The target is an antibiotic biosynthesis monooxygenase from a Pseudonocardiales bacterium, possibly a single domain of the full protein. The site spans an early loop and helix, and a later, arginine-rich helical stretch with the residues just beyond it. The binder is a nanobody, and both chains are numbered sequentially, without an antibody numbering scheme.

Target sequence: MTNDHEVVDQAVVVIAHYRAQEGAEDTVAALLAEYSGLVRAEPGCAAFSAHQAYEDPREFVLCERYRDRTAFDQHCTSPHYLSIARDRIRPLLDRRDVTLYKGTLEP

Starting nanobody: QVQLQESGGGLVQAGGSLRLSCVASGRTSNIDDMVWFRQAPGKERKFVAAILGDEIHYAESVKGRFTISRDNAKNTVHLQMNSLKPEDTAVYYCHSYSSEDDKRYWGKGTQVTVSS

The predicted pose of the binder on its target:
């Protein structure tokens, strides 16, 4: 009747914390805005949002959701991931913390 | 695995110019990005300018005065600093990020001192 695997969805949820180098915060914000549009256009991306902290303009959080592990792997090899996230944003950060979570249980 | 060497610092009077160079060497092949930072005594290291693939970015405080460029050798990046002010006095560091090992590489720095 029920399958235990159906209790846990297959999504990959990503929470990333970026800290921009001092003085690079406006550049990082602009690059994240461009990047967000491209990630949201991926067929496997269910959600992507990037946010700058109210109290510290150098702090950003990215909230991401991919349909499954295959979709996440495709995201990590996409042209915009490699050119914008890897090659343009990361050089401007002094800290990058990325944590992957399994999908949530259905409501 | 990436080694960075800055040169071209020195003492200059306000309004003068200096040209810094950063030479990269090592096994990491994709040093297409170089970022300049500077650190005044007792202050946090600050972003100055970046050349990241085909994009160039500047801190607001240096726009119009500093120019970053890449040498045809591909492993050398320059920072032309014009109209120097005493506020530009700092140790200047070049920086490269390696995505292959997720590590940041810093040069040892070059001192720039601008006298009034």
């Amino acid at each position: 009747m029920t399958n235990d695997h159906e209790v846990v969805d297959q999504a990959v949820v990503v929470i990333a914390h970026y800290r921009a180098q001092e003085g690079a915060e406006d550049t990082v914000a602009a690059l994240l805005a461009e990047y967000s549009g491209l990630v949201r256009a991926e067929p496997g991306c269910a959600a992507f949002s990037a946010h700058q902290a109210y109290e510290d303009p150098r702090e950003f959080v990215l909230c991401e959701r991919y349909r499954d592990r295959t979709a996440f792997d495709q995201h990590c090899t996409s042209p915009h991931y490699l050119s914008i996230a890897r090659d343009r944003i990361r050089p401007l950060l002094d800290r990058r913390d990325v944590t992957l979570y399994k999908g949530t249980l259905e409501p | 695995q990436v080694q960075l060497q800055e040169s071209g610092g020195g003492l200059v009077q306000a309004g003068g110019s200096l040209r810094l160079s950063c030479v990269a060497s090592g096994r990491t092949s994709n040093i297409d990005d170089m970022v300049w930072f500077r650190q005044a005594p007792g202050k946090e290291r600050k972003f100055v300018a970046a050349i990241l693939g085909d994009e160039i970015h500047y801190a607001e405080s240096v726009k119009g005065r500093f120019t970053i460029s890449r040498d045809n050798a591909k492993n050398t990046v320059h920072l032309q600093m014009n109209s120097l002010k005493p506020e530009d006095t700092a140790v200047y560091y070049c920086h490269s990020y390696s995505s292959e090992d997720d590590k940041r590489y810093w040069g040892k720095g070059t001192q720039v001192t601008v006298s009034s």

All structures and outcomes here are computed, with a model's assessment of the interface standing in for an assay. Mutations are always in the binder, and each design is built on the best so far, called the baseline.

## Design 1: Y97W+S99Y

Y97W+S99Y, compared with the starting baseline, is predicted to reduce affinity sharply. In CDR3, binder Y97 hydrogen-bonds to target R90 and lies against R90 and P91, while binder S99 touches target R86. The variant cannot be placed reliably, perhaps because two larger side chains crowd this patch.

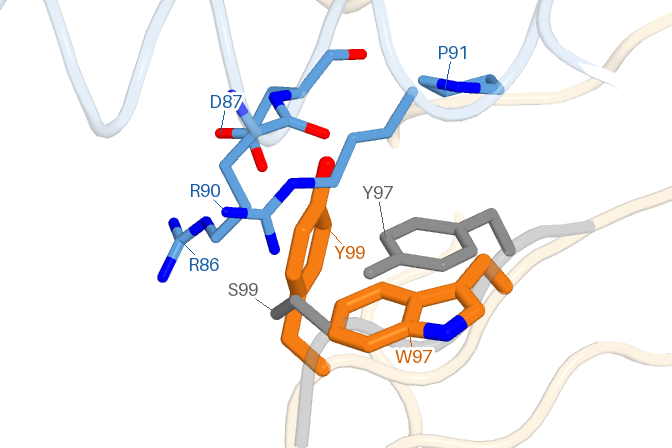
Y97W+S99Y laid onto the baseline pose, with old side chains gray, new ones orange, and target R86, D87, R90 and P91 blue. In every panel, a dashed line is a polar contact in that particular model; the text follows the consensus of the predictions, so the two can differ.

## Design 2: H57Y+Y97D

Where H57Y+Y97D is made, predicted affinity falls steeply. Binder H57, in CDR2, originally rests on target T27. Aspartate at 97 might seem to suit target R90, but it gives up the ring that covers P91. No dependable complex emerges to show which change matters.

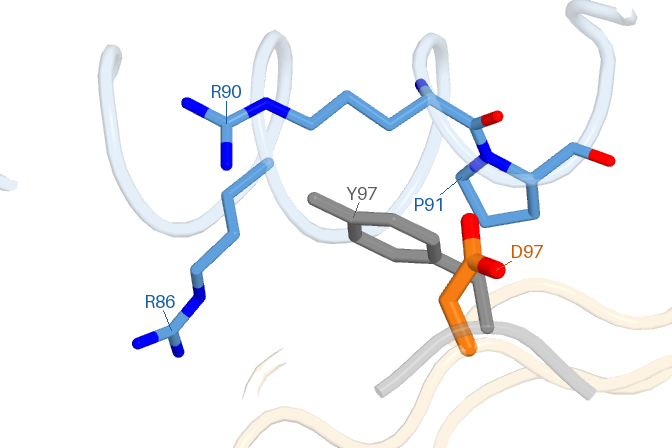
Y97D laid onto the baseline pose, near target R86, R90 and P91.

## Design 3: H57Y+Y97W

The H57Y+Y97W variant shows much poorer predicted binding, again with no settled placement. Tryptophan keeps an aromatic surface for target P91 but changes its shape and lacks the tyrosine hydroxyl. Both mutations have appeared only in pairs, so neither can be blamed alone.

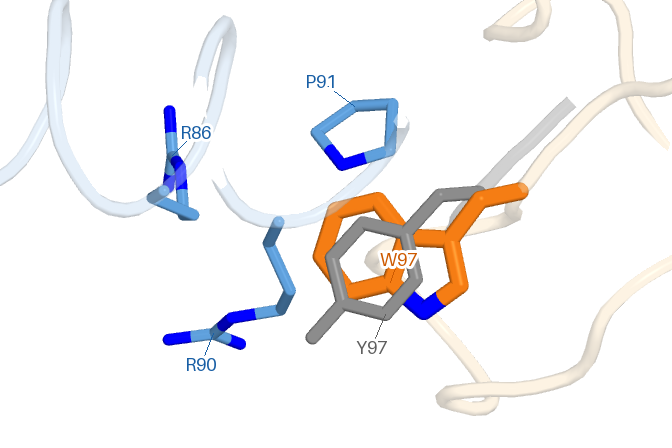
Y97W with target R86, R90 and P91.

## Design 4: D32N+D33S

Predicted binding, given D32N+D33S in CDR1, rises. Binder D32 has no steady contact, whereas N32 touches and hydrogen-bonds to target D87. S33 keeps the contact with target P91, and binder W106 now reaches target Q21. Removing two negative charges near an aspartate plausibly eases repulsion, and the amide supplies a hydrogen-bond donor. Both mutations enter the baseline.

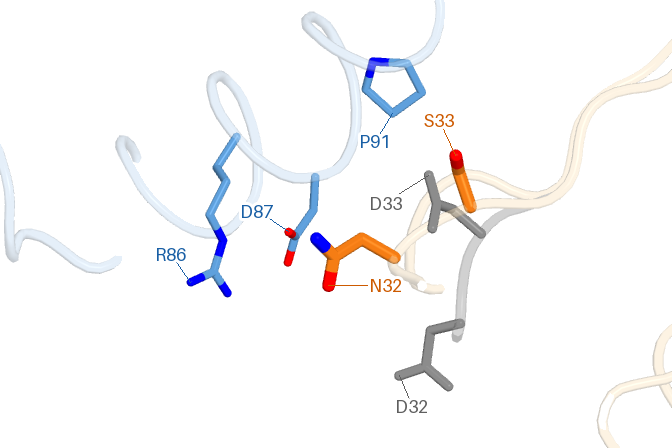
D32N+D33S with target R86, D87 and P91.

## Design 5: Y97I+R104Y

Swap in Y97I+R104Y and the nanobody ends up a weaker binder in the model. I97 still meets target R90 and P91. Binder R104, in CDR3, hydrogen-bonds to the backbone of target R90 and L93, but Y104 only grazes them. New polar contacts, including a salt bridge from binder D102 to target R90, apparently do not compensate.

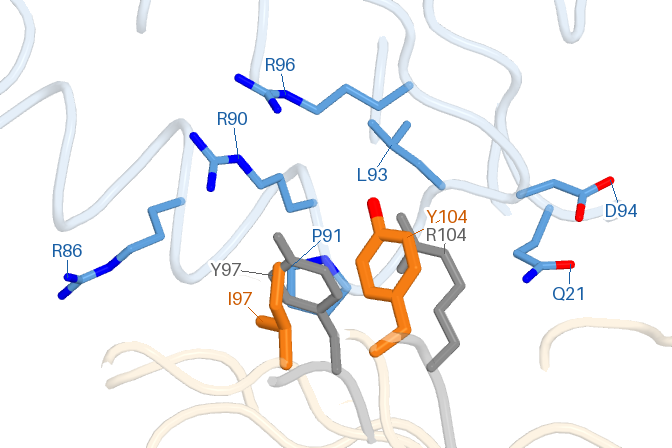
Y97I+R104Y with target residues including R90, P91 and L93.

## Design 6: H95N+S99D

H95N+S99D is predicted to reduce affinity greatly. Binder H95, in CDR3, sits against target P91, which the smaller asparagine scarcely reaches. D99 gains a salt bridge to target R86 but also lies near the like-charged D87. Lost packing and repulsion may together outweigh the new ion pair.

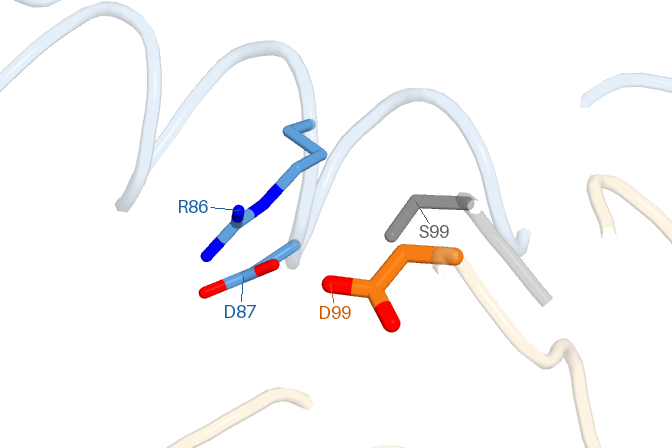
S99D with target R86 and D87.

## Design 7: Y97W+R104N

With Y97W+R104N, modelled affinity drops a long way. W97 contacts target R90 and P91 and extends to R86, so the larger ring can be accommodated. N104, however, has no steady contact. Asparagine is probably too short to reach the target backbone that arginine holds.

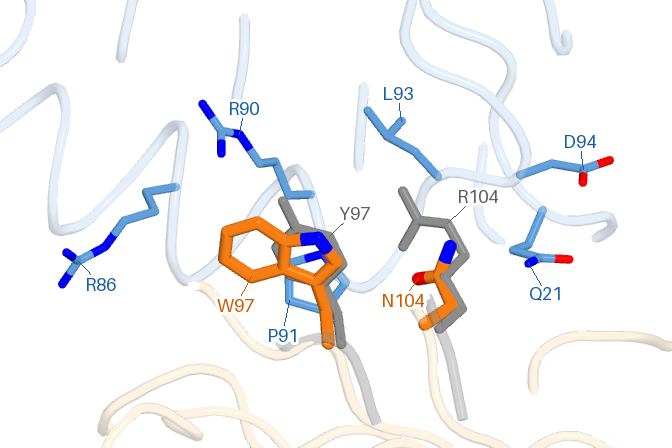
Y97W+R104N with target residues including R86, R90, P91 and L93.

## Design 8: Y97H+D102S

The Y97H+D102S variant shows poorer predicted binding. H97 retains target P91 but loses R90, while CDR3 position 102 stays peripheral with either side chain. Binder L52 also leaves target P91, and binder R104 no longer lies against target L93. This looser fit may account for the decline, despite a new backbone hydrogen bond between binder S99 and target R86.

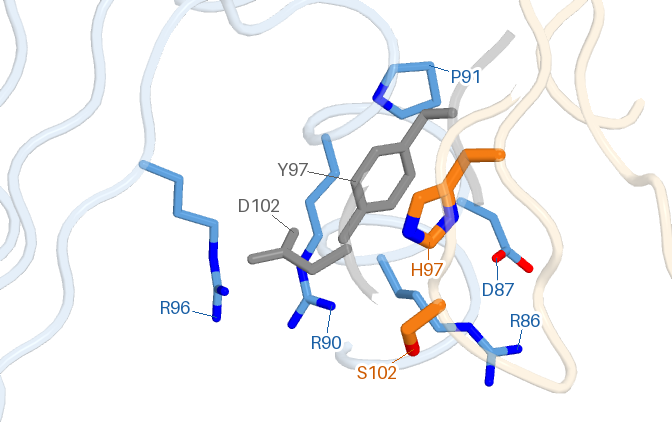
Y97H+D102S with target R86, D87, R90, P91 and R96.

## Design 9: L52K+H95F

Computed binding, given L52K+H95F, drops sharply, and the complex becomes uncertain. Binder L52, in CDR2, normally nestles against target R88, P91 and L92. Lysine would bring a positive charge to a largely nonpolar patch beside an arginine. Phenylalanine at 95 could also crowd target P91.

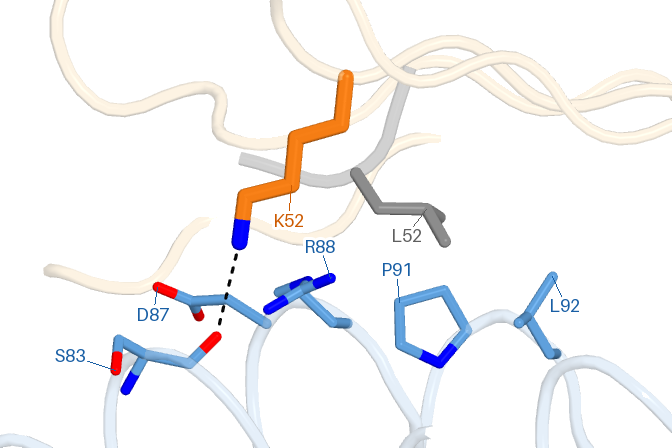
L52K with target residues including R88, P91 and L92.

## Design 10: L52K+Y97R

Swap in L52K+Y97R and the model gives a far weaker binder, with no trustworthy docking. Both original side chains touch target P91. Their replacements add positive charge facing target R86, R88 and R90, making repulsion a reasonable explanation.

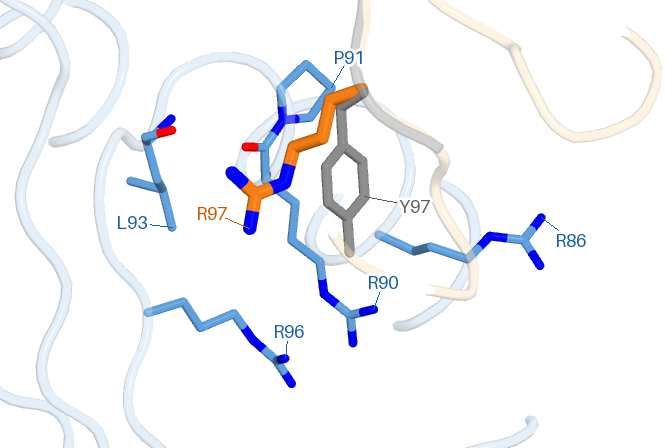
Y97R laid onto the baseline pose, near target residues including R86, R90 and P91.

## Design 11: Y97Q+D102T

Y97Q+D102T is predicted to reduce affinity markedly. Glutamine removes the ring lying on target R90 and P91, and threonine removes a negative charge that only brushes target R96. The variant's position is unresolved, so contacts cannot apportion the loss.

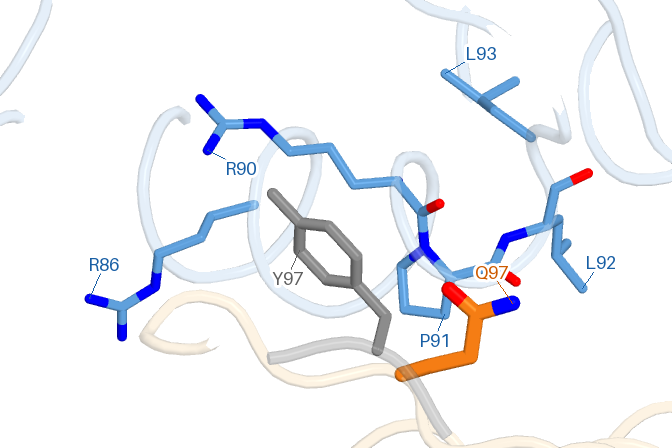
Y97Q laid onto the baseline pose, near target residues including R90, P91 and L92.

## Design 12: Y97Q+S99N

Where Y97Q+S99N is made, predicted affinity is roughly preserved. Q97 keeps target R90 but loses P91. N99 stays against target R86 and adds a backbone hydrogen bond to it, which may offset that loss. A ring at 97 is thus dispensable in at least one combination. The baseline is unchanged.

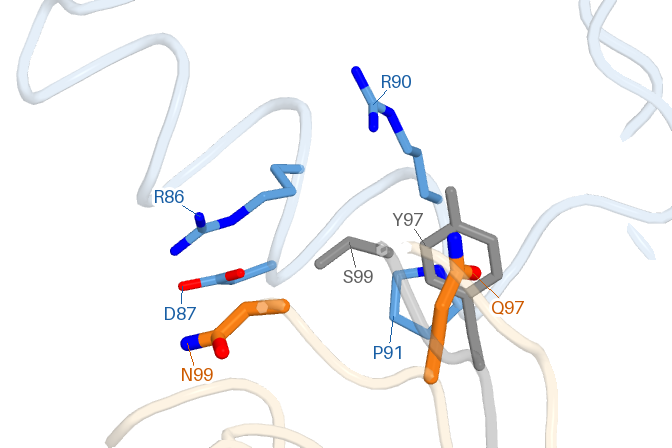
Y97Q+S99N with target R86, D87, R90 and P91.

## Design 13: N32P+L52V

The N32P+L52V variant shows far poorer predicted binding and no reliable arrangement. Proline cannot donate a hydrogen bond to target D87 as asparagine can, and it constrains CDR1. Valine stays nonpolar but may be too short to span target R88, P91 and L92.

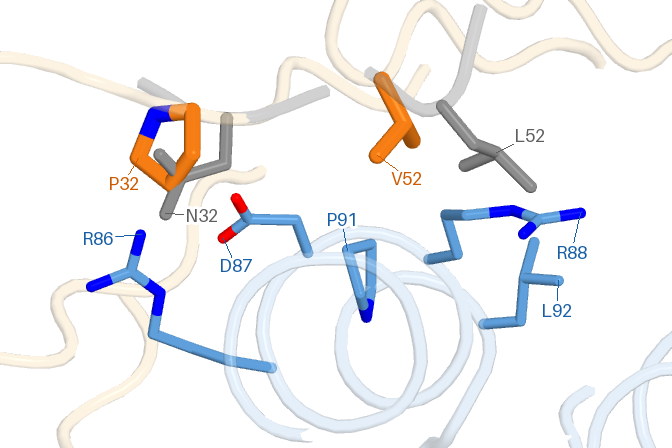
N32P+L52V with target R86, D87, R88, P91 and L92.

## Design 14: L52F+H95N

Modelled binding, given L52F+H95N, drops. F52 keeps leucine's contacts with target R88, P91 and L92, suggesting room for a larger nonpolar group. N95 again all but loses target P91, and the contacts of binder R104 and W106 with target L93 and Q21 loosen. Either mutation could contribute.

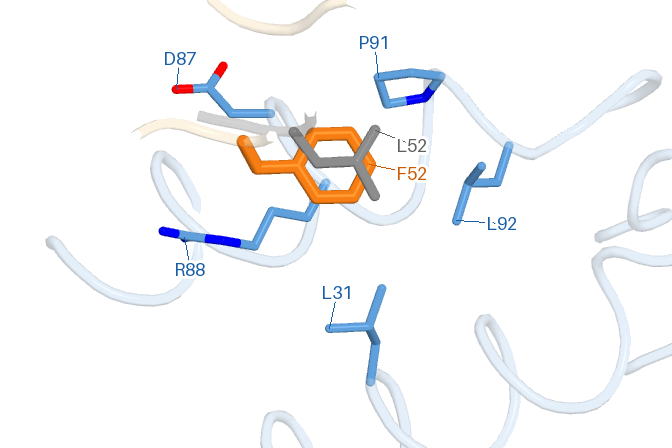
L52F with target L31, D87, R88, P91 and L92.

## Design 15: S33D+Y97F

Swap in S33D+Y97F and predicted binding ends up much weaker. D33 still touches target P91, and F97 still covers target R90 and P91, but binder N32 no longer rests against target D87. The restored negative charge may disturb CDR1 there, or the missing hydroxyl may matter. These modest contact changes do not explain so large a loss.

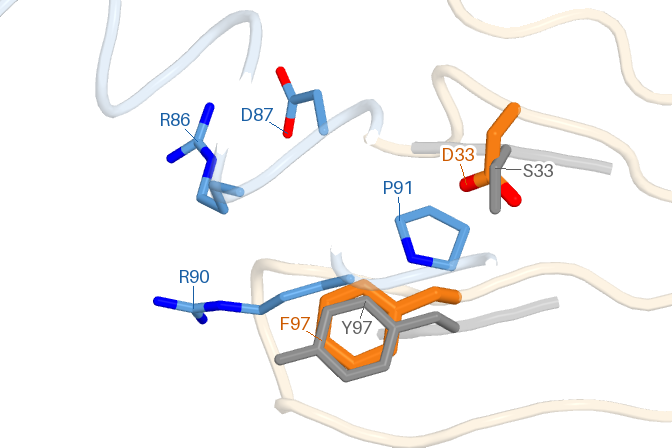
S33D+Y97F with target R86, D87, R90 and P91.

## Design 16: H57Y+S99Y

H57Y+S99Y, compared with the baseline, is predicted to enhance affinity. Y57 keeps target T27 and reaches R88, adding packing and a hydrogen bond. Y99 continues to contact target R86. Binder E55 loses both its salt bridge to target R88 and its unfavorable proximity to target E34.

Tyrosine rings suit the long, flat-ended arginine side chain, which may explain the gain. Each mutation appeared earlier in a losing design that also replaced Y97, so context seems important. Both are carried forward.

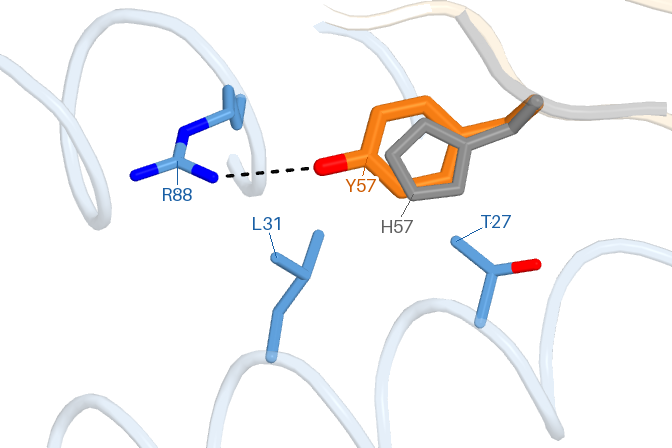
H57Y with target T27, L31 and R88.

## Design 17: L52V+Y57F

Where L52V+Y57F is made, computed affinity plunges and the model cannot settle on a complex. Phenylalanine lacks the hydroxyl that can hydrogen-bond to target R88, while valine shortens the neighboring nonpolar contact. The pair may weaken CDR2's hold on that arginine from two sides.

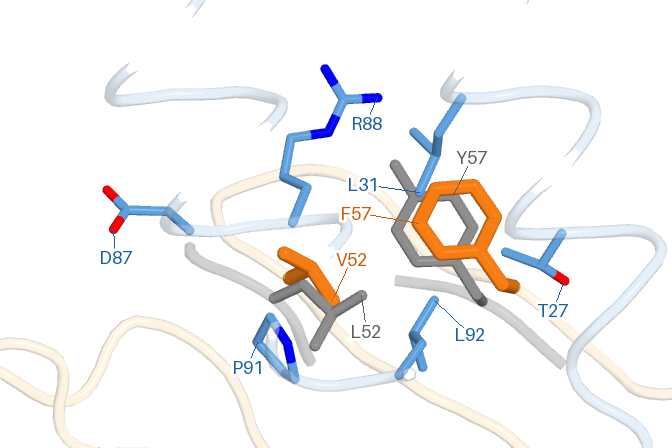
L52V+Y57F with target residues including T27, R88, P91 and L92.

## Design 18: Y99S+R104K

The Y99S+R104K variant shows much poorer predicted binding. S99 still touches target R86, though with a smaller side chain. K104 hydrogen-bonds to the backbone of target L93 and D94, giving up arginine's bond to R90 and its packing against L93. Charge alone may not replace the guanidinium group's geometry, although the reversion at 99 could share the cost.

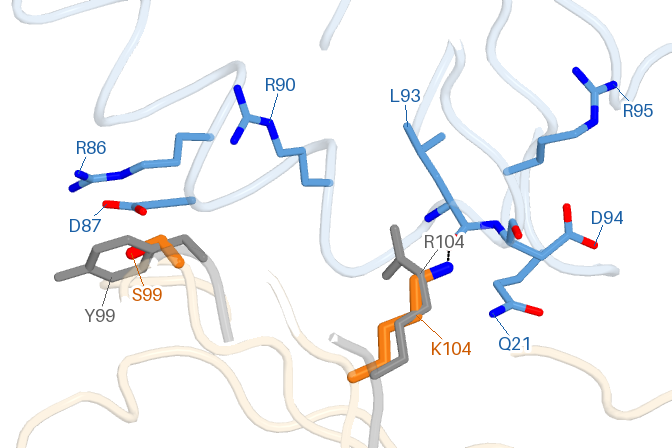
Y99S+R104K with target residues including R86, R90, L93 and D94.

## Design 19: L52R+E55D

Predicted binding, given L52R+E55D, drops steeply, leaving no credible placement. Both original CDR2 residues lie against target R88. Arginine at 52 would confront it with like charge, and the shorter aspartate at 55 may lose its reach.

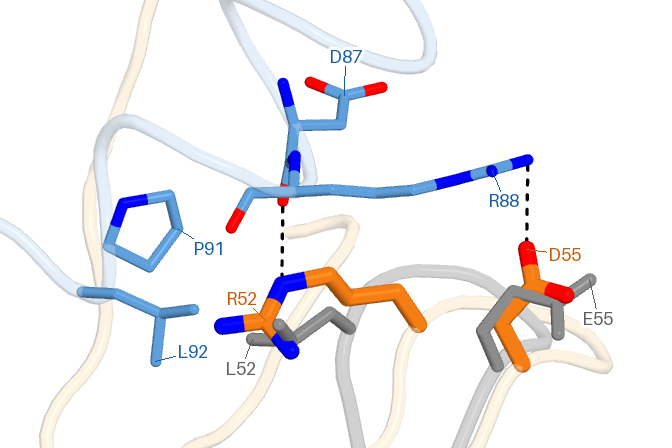
L52R+E55D with target D87, R88, P91 and L92.

## What the target favors

The best overall is design 16, carrying D32N+D33S+H57Y+S99Y. It has a confidently modelled interface and is predicted to bind far better than the starting nanobody.

Final sequence: QVQLQESGGGLVQAGGSLRLSCVASGRTSNINSMVWFRQAPGKERKFVAAILGDEIYYAESVKGRFTISRDNAKNTVHLQMNSLKPEDTAVYYCHSYSYEDDKRYWGKGTQVTVSS

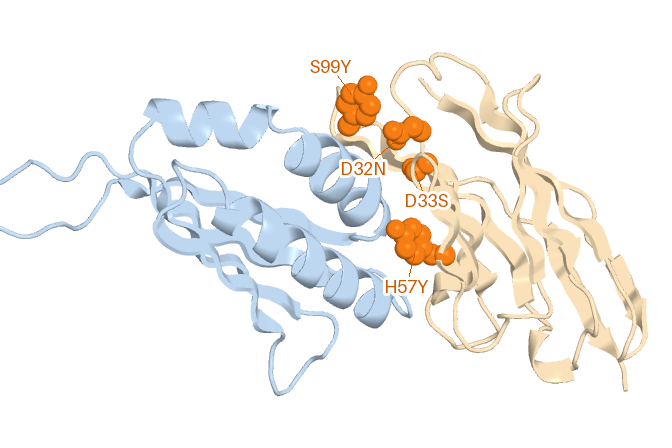
The final complex, with the target pale blue, the binder pale orange, and side chains changed from the start as orange spheres.

The predictions favor close packing around target P91 and L92, bordered by well-placed hydrogen bonds. Since mutations came in pairs, individual preferences remain inferences. The binder is best served by nonpolar leucine at 52, neutral asparagine and serine at 32 and 33 near target D87, and arginine at 104 for the backbone of target R90 and L93. Tyrosines at 57, 97 and 99 suit target R88, R90 and R86 respectively, although glutamine at 97 is tolerated alongside N99.

The untested framework contacts persist: binder F37 meets target Q21, K46 and F47 lie along the target's early loop, F47 also reaches target L92, and E44 pairs with target R58.

The predictions argue against positive charge or a shorter side chain at binder position 52, replacing H95 or R104, and placing aspartate near target D87. On this arginine-rich surface, they favor neutral side chains that pack and hydrogen-bond over simply adding opposite charge.